The target is ferredoxin III from Hyphomicrobiales.

Target sequence: MTGRFVTRDGSSWVPEYLTAIDGTTCIGCGRCFKVCSREVMHLYGIDDAGEILGICDDEDDDFDGELNRMIMVIDHAGRCIGCGACARVCPKNCQTHVAADKVAA

Starting antibody Fv, numbered sequentially along each chain: VH: QITLKESGPTLVKPTQTLTLTCTFSGFPSGSSIKNVSWIRQPPGKALEWLALIYAGNDAANNPSLKSRLTVTKDTSKNQVVLTMTNMDPVDTATYYCAREYKGSSLGYWGQGTLVTVSS VL: DIQMTQSPSSLSTSVGDRVTITCRASQGIYSFLAWYQQKPGKAPKLLIYEASKLHSGVASRFSGSGSGTDFTFTISSLQPEDVATYFCQQELSYPWTFGQGTKLEIK

The predicted pose of the binder on its target:
């Protein structure tokens, strides 16, 4: 439903939706969350066994010392409008974006 | 409440390797270190970011110093260690460790340690 | 590398005055900017993160604004304890880079 966007000067534009984040490459910096106006992804803590501890939304949360690393997780994929801001700020290129007309049903 | 403290030699000779340790206290153990940076400040000059180690042990170094820097983490000791090879008098500075606040900002700093490199 | 240019390099003003310090990035950094206070012989102290958000425990007379390349730090009413060097830092791209600082003094 979004494949007919144009810029104010009439140029064609195709949304590029965020479809994947490689958790093994992600450094847990939070930049993509900070630029996303749609809350498509959130920062999660994981333990040394790789188990999810919860969302890291408090600055001091260390999950009672269990926190091993932080990764960004797509938890509301359907909120994405395809603006690409998250790709532009990611320092590790851990994200996959797919054009709106190529997203699997 | 987390506190950080830098420790290591205050005087090194040119060409020697500097090893500095940042120790976290106010625990709990290990995994609460999160992302930690090393920063230096030459006397009367601007701050220079040296390196960052992430919670998951991946690291990033300032490209201008990349081959000279190694950062490691020992979570069992609540320590982050900076190693800097081939010291030169221009490396004389106060060295700080700092932990992230809100994912990137440096919200928690050690008191700093002055390292003098004298010929 | 993203260069951070800070202005002025020093400033002398009176208690109660409004203080304004500017910081310009050599390229767009969105709102990935922090402001620090450093007193002689002490570690820097974070005041403002994400360009405009006040760090916990920081007095409300401190504020920040801006996005993109142009940023402003303000002390609404200068207090004697605010004598320090202030500097900005971009937190978008590695290497993270700092402004050269603004030394603030009281007349």
């Amino acid at each position: 439903m979004t494949g007919r966007f144009v810029t104010r000067d009439g140029s064609s534009w195709v949304p590029e939706y965020l479809t994947a984040i490689d958790g093994t490459t992600c450094i847990g910096c939070g930049r993509c969350f900070k630029v996303c106006s749609r809350e498509v992804m959130h920062l999660y803590g994981i333990d040394d066994a790789g188990e999810i501890l919860g969302i890291c939304d408090d600055e001091d949360d260390d999950f009672d010392g269990e926190l091993n690393r932080m990764i960004m997780v797509i938890d509301h994929a359907g909120r994405c409008i395809g603006c690409g801001a998250c790709a532009r700020v990611c320092p590790k290129n851990c994200q996959t974006h797919v054009a709106a007309d190529k997203v699997a049903a | 409440q987390i506190t950080l403290k830098e420790s290591g030699p205050t005087l090194v000779k040119p060409t020697q390797t500097l090893t500095l340790t940042c120790t976290f206290s106010g625990f709990p153990s290990g995994s609460s270190i999160k992302n930690v940076s090393w920063i230096r400040q030459p006397p009367g000059k601007a701050l220079e970011w040296l390196a960052l180690i992430y919670a998951g042990n991946d690291a990033a170094n300032n490209p201008s110093l990349k081959s000279r820097l190694t950062v490691t983490k020992d979570t069992s000791k609540n320590q982050v260690v900076l190693t800097m090879t081939n010291m030169d008098p221009v490396d004389t500075a106060t060295y700080y460790c700092a932990r992230e606040y809100k994912g990137s900002s440096l919200g928690y700093w050690g008191q700093g340690t002055l390292v003098t490199v004298s010929s | 590398d993203i260069q951070m240019t800070q202005s002025p390099s020093s400033l002398s003003t009176s208690v109660g005055d409004r203080v304004t310090i500017t910081c310009r990035a050599s390229q767009g950094i969105y709102s990935f900017l922090a402001w620090y206070q450093q007193k002689p012989g002490k570690a820097p102290k974070l005041l403002i993160y994400e360009a405009s958000k006040l760090h916990s425990g920081v007095a409300s007379r401190f504020s920040g604004s801006g996005s993109g390349t142009d940023f402003t730090f303000t002390i609404s009413s200068l207090q004697p304890e605010d004598v320090a060097t202030y500097f900005c830092q971009q937190e978008l791209s590695y290497p993270w880079t700092f402004g050269q600082g603004t030394k603030l003094e009281i007349k």

Every statement about binding comes from a prediction of the interface, so structures and outcomes alike are computed, not measured.

The first candidate makes the replacement VH S104R in CDR-H3, and predicted affinity falls sharply. In the starting design, the serine hydrogen-bonds to target K34. With arginine, the complex cannot be modelled reliably, so there are no new contacts to inspect. A long, positive side chain may be hard to fit beside that lysine in this version of the interface. The starting design remains the template, the best design so far and the one on which the next candidate is built.

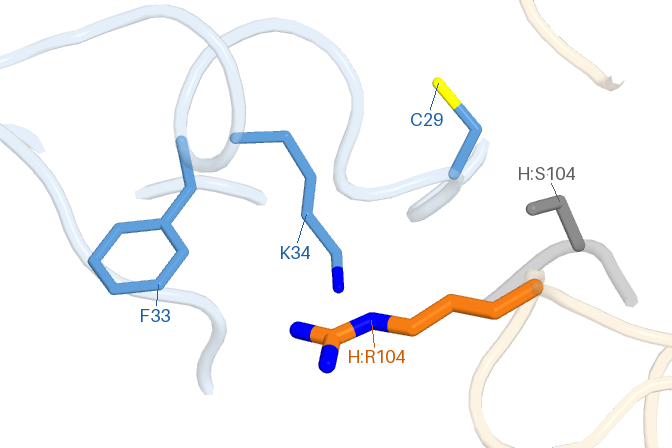
VH S104R near target C29, F33 and K34, with the old side chain in gray, the new one in orange and target residues in blue. Throughout, dashed lines are the polar contacts of just the one model drawn; the text follows the consensus of the predictions, so the two can differ.

With VL F32E, in CDR-L1, the Fv is predicted to bind much more weakly. The phenylalanine lies against target R31, K34 and V35, all helical residues, whereas the glutamate variant has no dependable binding position. An acid might seem a good partner for arginine and lysine, but their long hydrocarbon stems and the neighboring valine probably suit a nonpolar ring better. The template keeps VL F32.

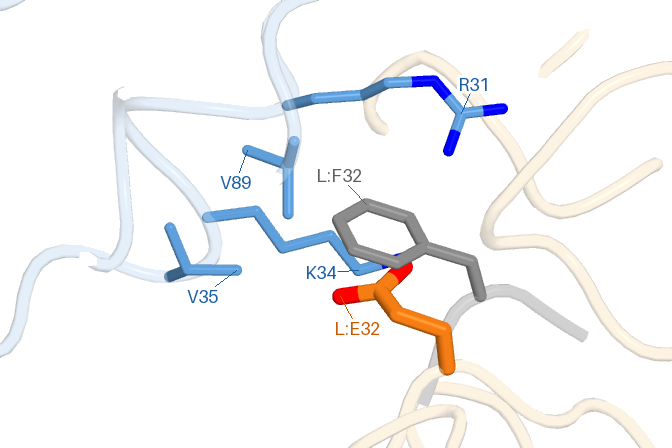
VL F32E with target R31, K34, V35 and V89.

VH Y101R, in CDR-H3, brings a large decrease in predicted affinity and is dropped. The tyrosine rests against E59 in an acidic loop of the target. Arginine could in principle pair with that glutamate, but no trustworthy complex emerges. Opposite charge alone does not appear to make up for the fit of the tyrosine.

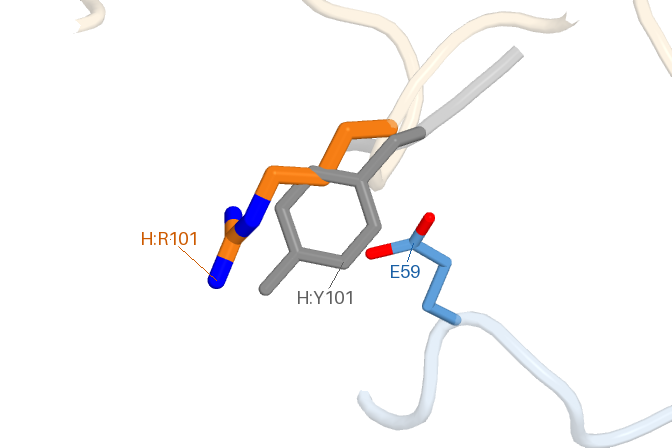
VH Y101R beside target E59.

The next candidate carries VL Y30L in CDR-L1 and is predicted to bind far more weakly than the template. The tyrosine covers V89 on a target helix, and with leucine the placement of the Fv becomes uncertain. Leucine is a reasonable partner for valine in general, so the reach or flat shape of the ring may be what matters. The tyrosine stays.

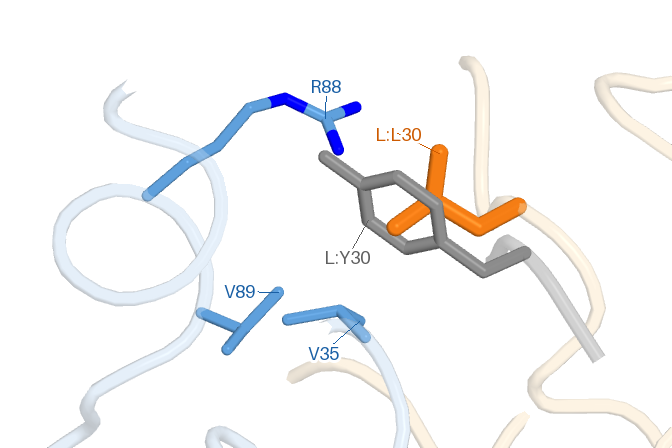
VL Y30L with target V35, R88 and V89.

Predicted affinity falls steeply with VL F32Q, and the template is unchanged. Glutamine replaces the ring that spans target R31, K34 and V35, and again no reliable arrangement of the complex is found. Since a neutral amide fails as the acid does, the likelier cause in both cases is the loss of the phenylalanine's nonpolar surface.

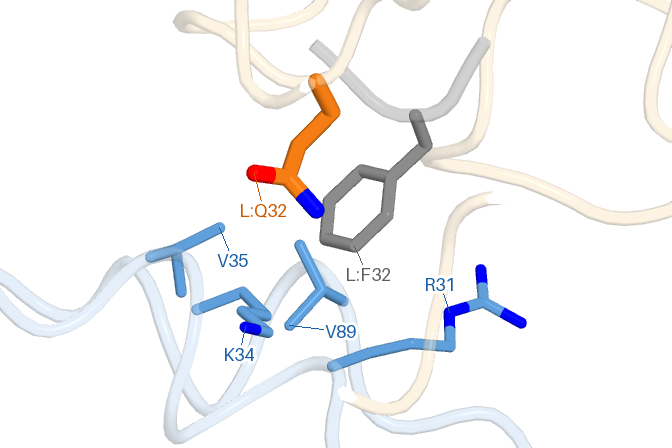
VL F32Q with target R31, K34, V35 and V89.

A candidate with VH Y101W is predicted to bind much more weakly and is set aside. Tryptophan keeps an aromatic face where tyrosine meets target E59, but it is bulkier and lacks the hydroxyl. The modelled complex is too uncertain to show what it touches. Taken with the arginine result, this suggests a site that needs something close to tyrosine itself.

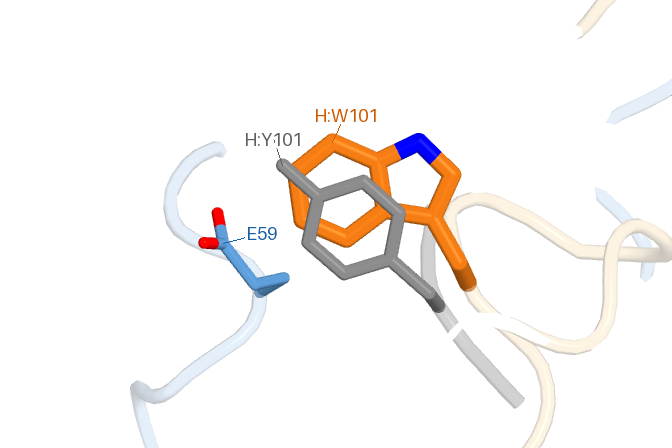
VH Y101W beside target E59.

With VH G103L, in CDR-H3, predicted affinity rises. The glycine only grazes target C29 and K34, while leucine settles against target G30, K34 and L43. Elsewhere, VH Y108 gains a hydrogen bond to target E59. The new side chain seems to fill space that glycine leaves empty, burying nonpolar surface as far as the target strand that carries L43. This candidate becomes the template.

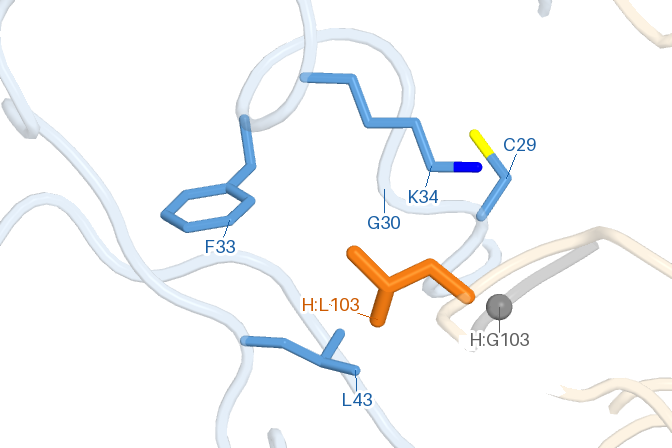
VH G103L among target C29, G30, F33, K34 and L43.

VL Y94D, in CDR-L3, gives a candidate that is predicted to bind more tightly. The tyrosine touches target I27, R31 and P91, and aspartate trades that packing for a salt bridge with target R31. VH A55 also gains contact with target M70, while target K34 loses its hydrogen bond to the VH K102 backbone and its salt bridge with VL E50. The new charge pair plausibly outweighs these losses. The template now carries VH G103L and VL Y94D.

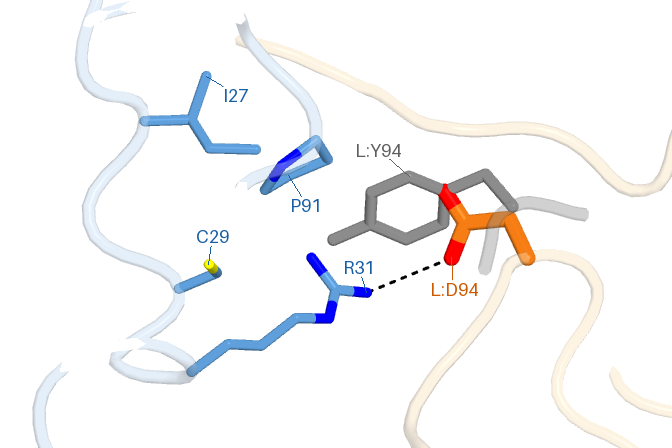
VL Y94D with target I27, C29, R31 and P91.

The CDR-H1 replacement VH K34Y leaves predicted affinity about where it is. The lysine hydrogen-bonds to the backbone of target E59 and D61 and lies along target L67 and M70. Tyrosine keeps only the packing. Meanwhile VH R99 gains a salt bridge with target D60, and VH L103 loses contact with target L43. The retained nonpolar contacts, perhaps helped by the new salt bridge, may be enough to break even. The template keeps its lysine.

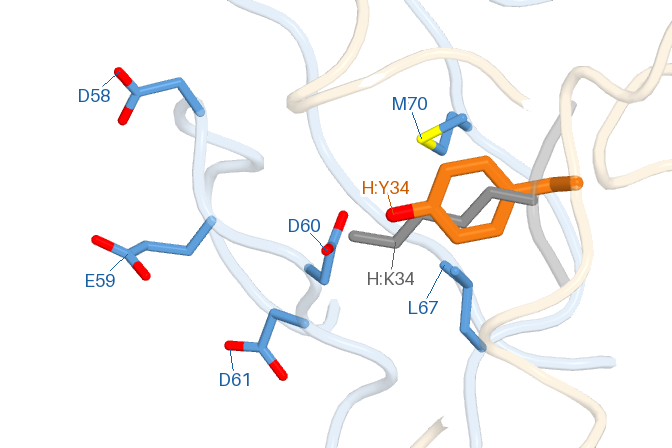
VH K34Y with target D58, E59, D60, D61, L67 and M70.

VH D58T, in CDR-H2, makes no clear difference to predicted affinity and is not carried forward. Both aspartate and threonine lean on target I27, which suggests that the charge is dispensable in this template. Farther off, VH R99 gains a salt bridge with target E59, while the contacts of VH A55 with target M70 and of VH Y101 with target E59 disappear.

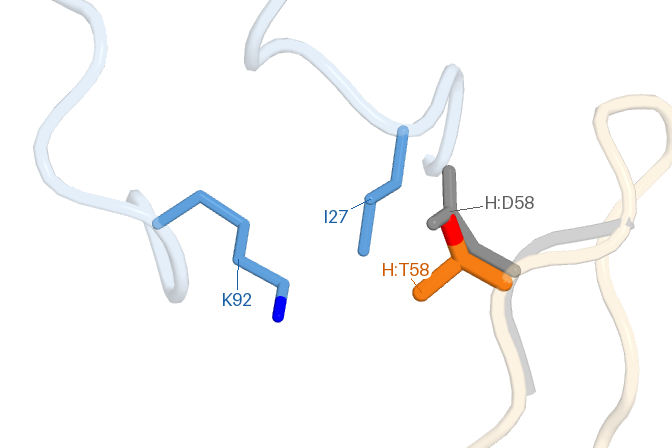
VH D58T near target I27 and K92.

In the same loop, VH A55Q gives an Fv predicted to bind about as tightly as the template. Alanine touches only target M70, whereas glutamine also reaches target L67 and R69. The wider contact brings no evident benefit, possibly because any gain is spent on holding a flexible side chain in place. Alanine is retained.

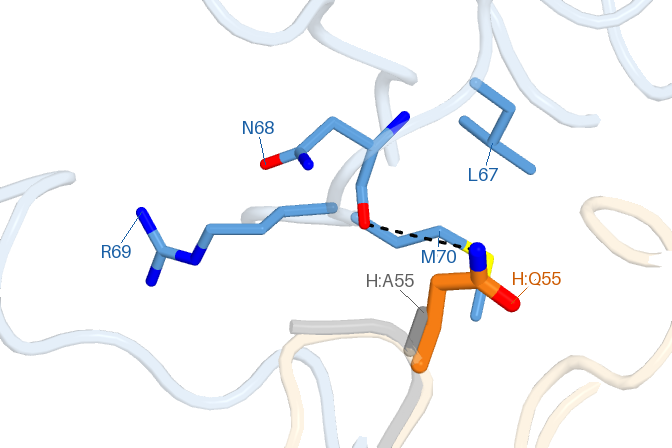
VH A55Q alongside target L67, N68, R69 and M70.

Predicted affinity decreases with VH Y54R, also in CDR-H2. The tyrosine sits against target I27 and C29. Arginine keeps both contacts but brings its positive charge close to target R31. Repulsion is a plausible cause, and a flexible chain may also cover this nonpolar patch less well than a ring. The replacement is discarded.

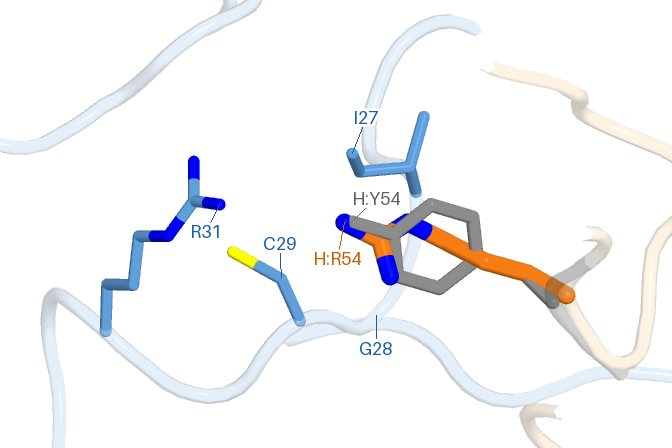
VH Y54R with target I27, G28, C29 and R31.

With VH A55I, predicted affinity holds roughly steady. Like glutamine, isoleucine extends the contact from target M70 to target L67 and R69. Around it, VH R99 exchanges a hydrogen bond to the backbone of target E59 for salt bridges with target E59 and D60. The acid of VH E100 comes close to target E59, VH Y108 loses its hydrogen bond to that residue, and VH K34 parts from target M70. Neither a polar nor a nonpolar enlargement yields a net gain, so the template keeps alanine.

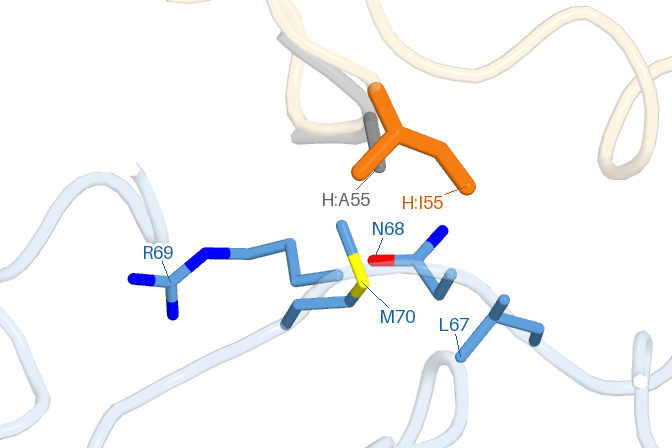
VH A55I alongside target L67, N68, R69 and M70.

The candidate carrying VH K34Q is predicted to bind more weakly. Glutamine preserves the lysine's hydrogen bond to the backbone of target E59 and its contact with target M70, but no longer engages target D61 or L67. A new contact between VH S32 and target D62 does not make up the difference. Tyrosine is tolerated here without either hydrogen bond, so covering both target L67 and M70 may be the more important job. Lysine stays in the template.

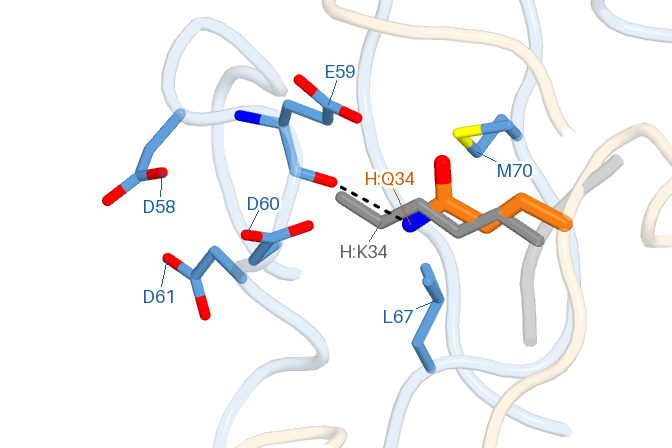
VH K34Q with target D58, E59, D60, D61, L67 and M70.

VH S104Q leaves predicted affinity essentially unchanged and is not adopted. In the current template the serine only brushes target K34, and glutamine finds no lasting partner. VH S31 gains a hydrogen bond to target D62, while VH R99 and VH Y108 lose theirs to target E59. Neither neutral side chain appears to contribute much at this position now.

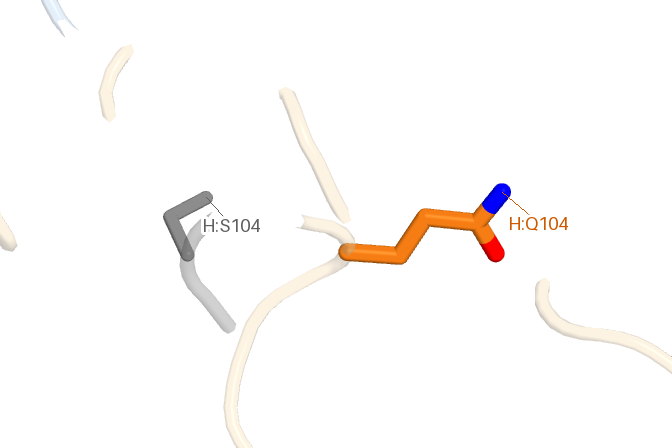
VH S104Q, with the old binder overlaid on the new pose and no target residue near enough to be drawn.

VH S104R is made on the current template, and predicted affinity increases. Where serine hardly reaches target K34, arginine lies against both target R31 and K34, despite the like charge of R31 close by. Target K34 regains its hydrogen bond to the VH K102 backbone and its salt bridge with VL E50, although VH Y108 loses its contacts with target E59. The added packing and restored bonds probably outweigh the repulsion.

The same replacement sharply lowers predicted affinity in the starting design. The two backgrounds differ by VH G103L and VL Y94D: the leucine might position the loop, and the aspartate might offset the charge of target R31, but no candidate separates these possibilities. VH S104R joins both in the template.

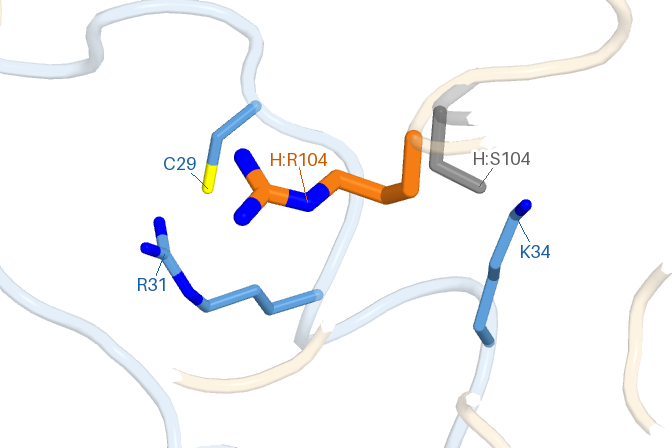
VH S104R with target C29, R31 and K34.

At the neighboring position, VH L103V makes predicted affinity fall. Valine keeps the contact with target G30 and the backbone hydrogen bond to target K34, and it adds packing against target F33 and K34, but it no longer reaches target L43. Other contacts shift too. VH N35 and VH R104 gain hydrogen bonds to the target backbone, while VH K34 lets go of target E59 and L67, and VH K102 loses its bond to target K34. Leucine's extra length seems to seat the interface better, and it is retained.

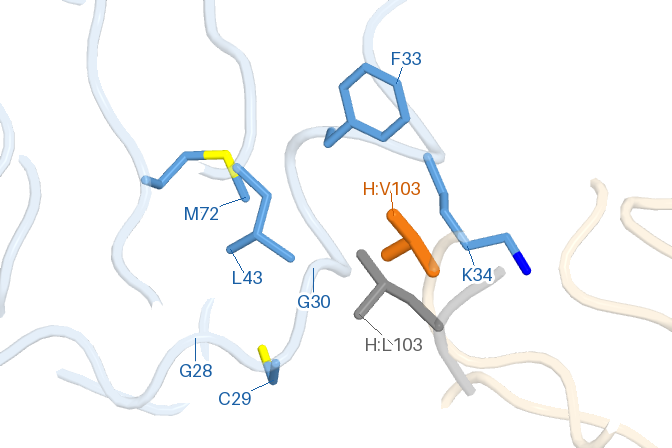
VH L103V among target G28, C29, G30, F33, K34, L43 and M72.

With VL F32Y, the Fv is predicted to bind far more weakly. Phenylalanine spans target R31, K34 and V35, but tyrosine touches only K34. The disruption extends to CDR-H3, where VH R99, Y101 and K102 each lose an interaction with target E59. The site may have no room or no polar partner for the added hydroxyl, forcing the Fv to shift. The template keeps phenylalanine.

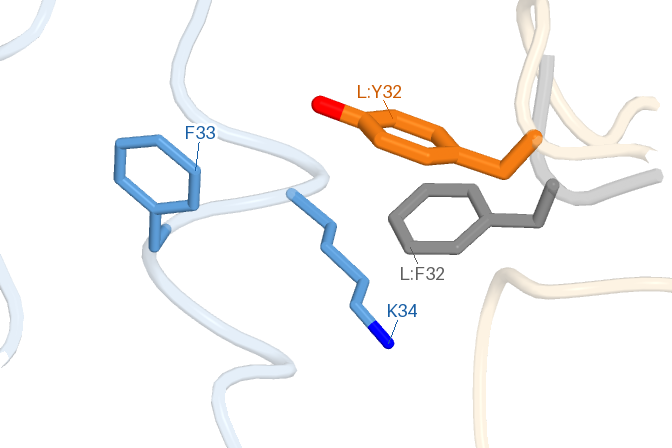
VL F32Y near target F33 and K34, with the old binder overlaid on the new pose.

The best design overall combines VH G103L, VH S104R and VL Y94D. It is predicted to bind much more tightly than the starting design, and its interface is modelled with confidence.

Final sequence: VH: QITLKESGPTLVKPTQTLTLTCTFSGFPSGSSIKNVSWIRQPPGKALEWLALIYAGNDAANNPSLKSRLTVTKDTSKNQVVLTMTNMDPVDTATYYCAREYKLRSLGYWGQGTLVTVSS VL: DIQMTQSPSSLSTSVGDRVTITCRASQGIYSFLAWYQQKPGKAPKLLIYEASKLHSGVASRFSGSGSGTDFTFTISSLQPEDVATYFCQQELSDPWTFGQGTKLEIK

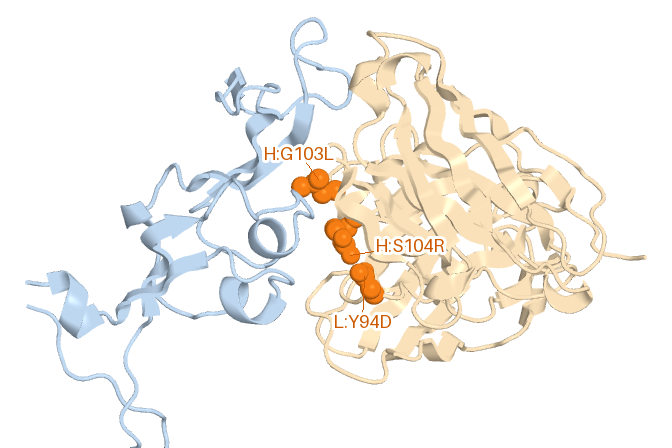
The whole final complex, with the target in pale blue, the binder in pale orange and the side chains that differ from the start as orange spheres.

Against this target, the predictions favor closely fitted aromatic rings over the helical surface: VL F32 on target R31, K34 and V35, and VL Y30 on target V35 and V89. They favor acids beside those rings, with VL D94 pairing with target R31 and VL E50 present as a partner for target K34. In CDR-H3 they prefer a nonpolar side chain at VH 103 long enough to reach target L43, and arginine at VH 104, though its benefit appears only in the design that already has VH L103 and VL D94.

Along the target's loops, the predictions favor tyrosine at VH 101 against target E59 and at VH 54 against target I27 and C29. VH 34 does best with a side chain that covers target L67 and M70, as lysine and tyrosine do. VH 55 and VH 58 tolerate the replacements tried without a predicted gain. The changes to avoid are glutamate, glutamine or even tyrosine at VL 32, leucine at VL 30, arginine or tryptophan at VH 101, arginine at VH 54, glutamine at VH 34 and valine at VH 103. In these predictions, a complementary charge or a chemically similar residue is no guarantee of a fit, and each replacement has to be judged among the neighbors it will have.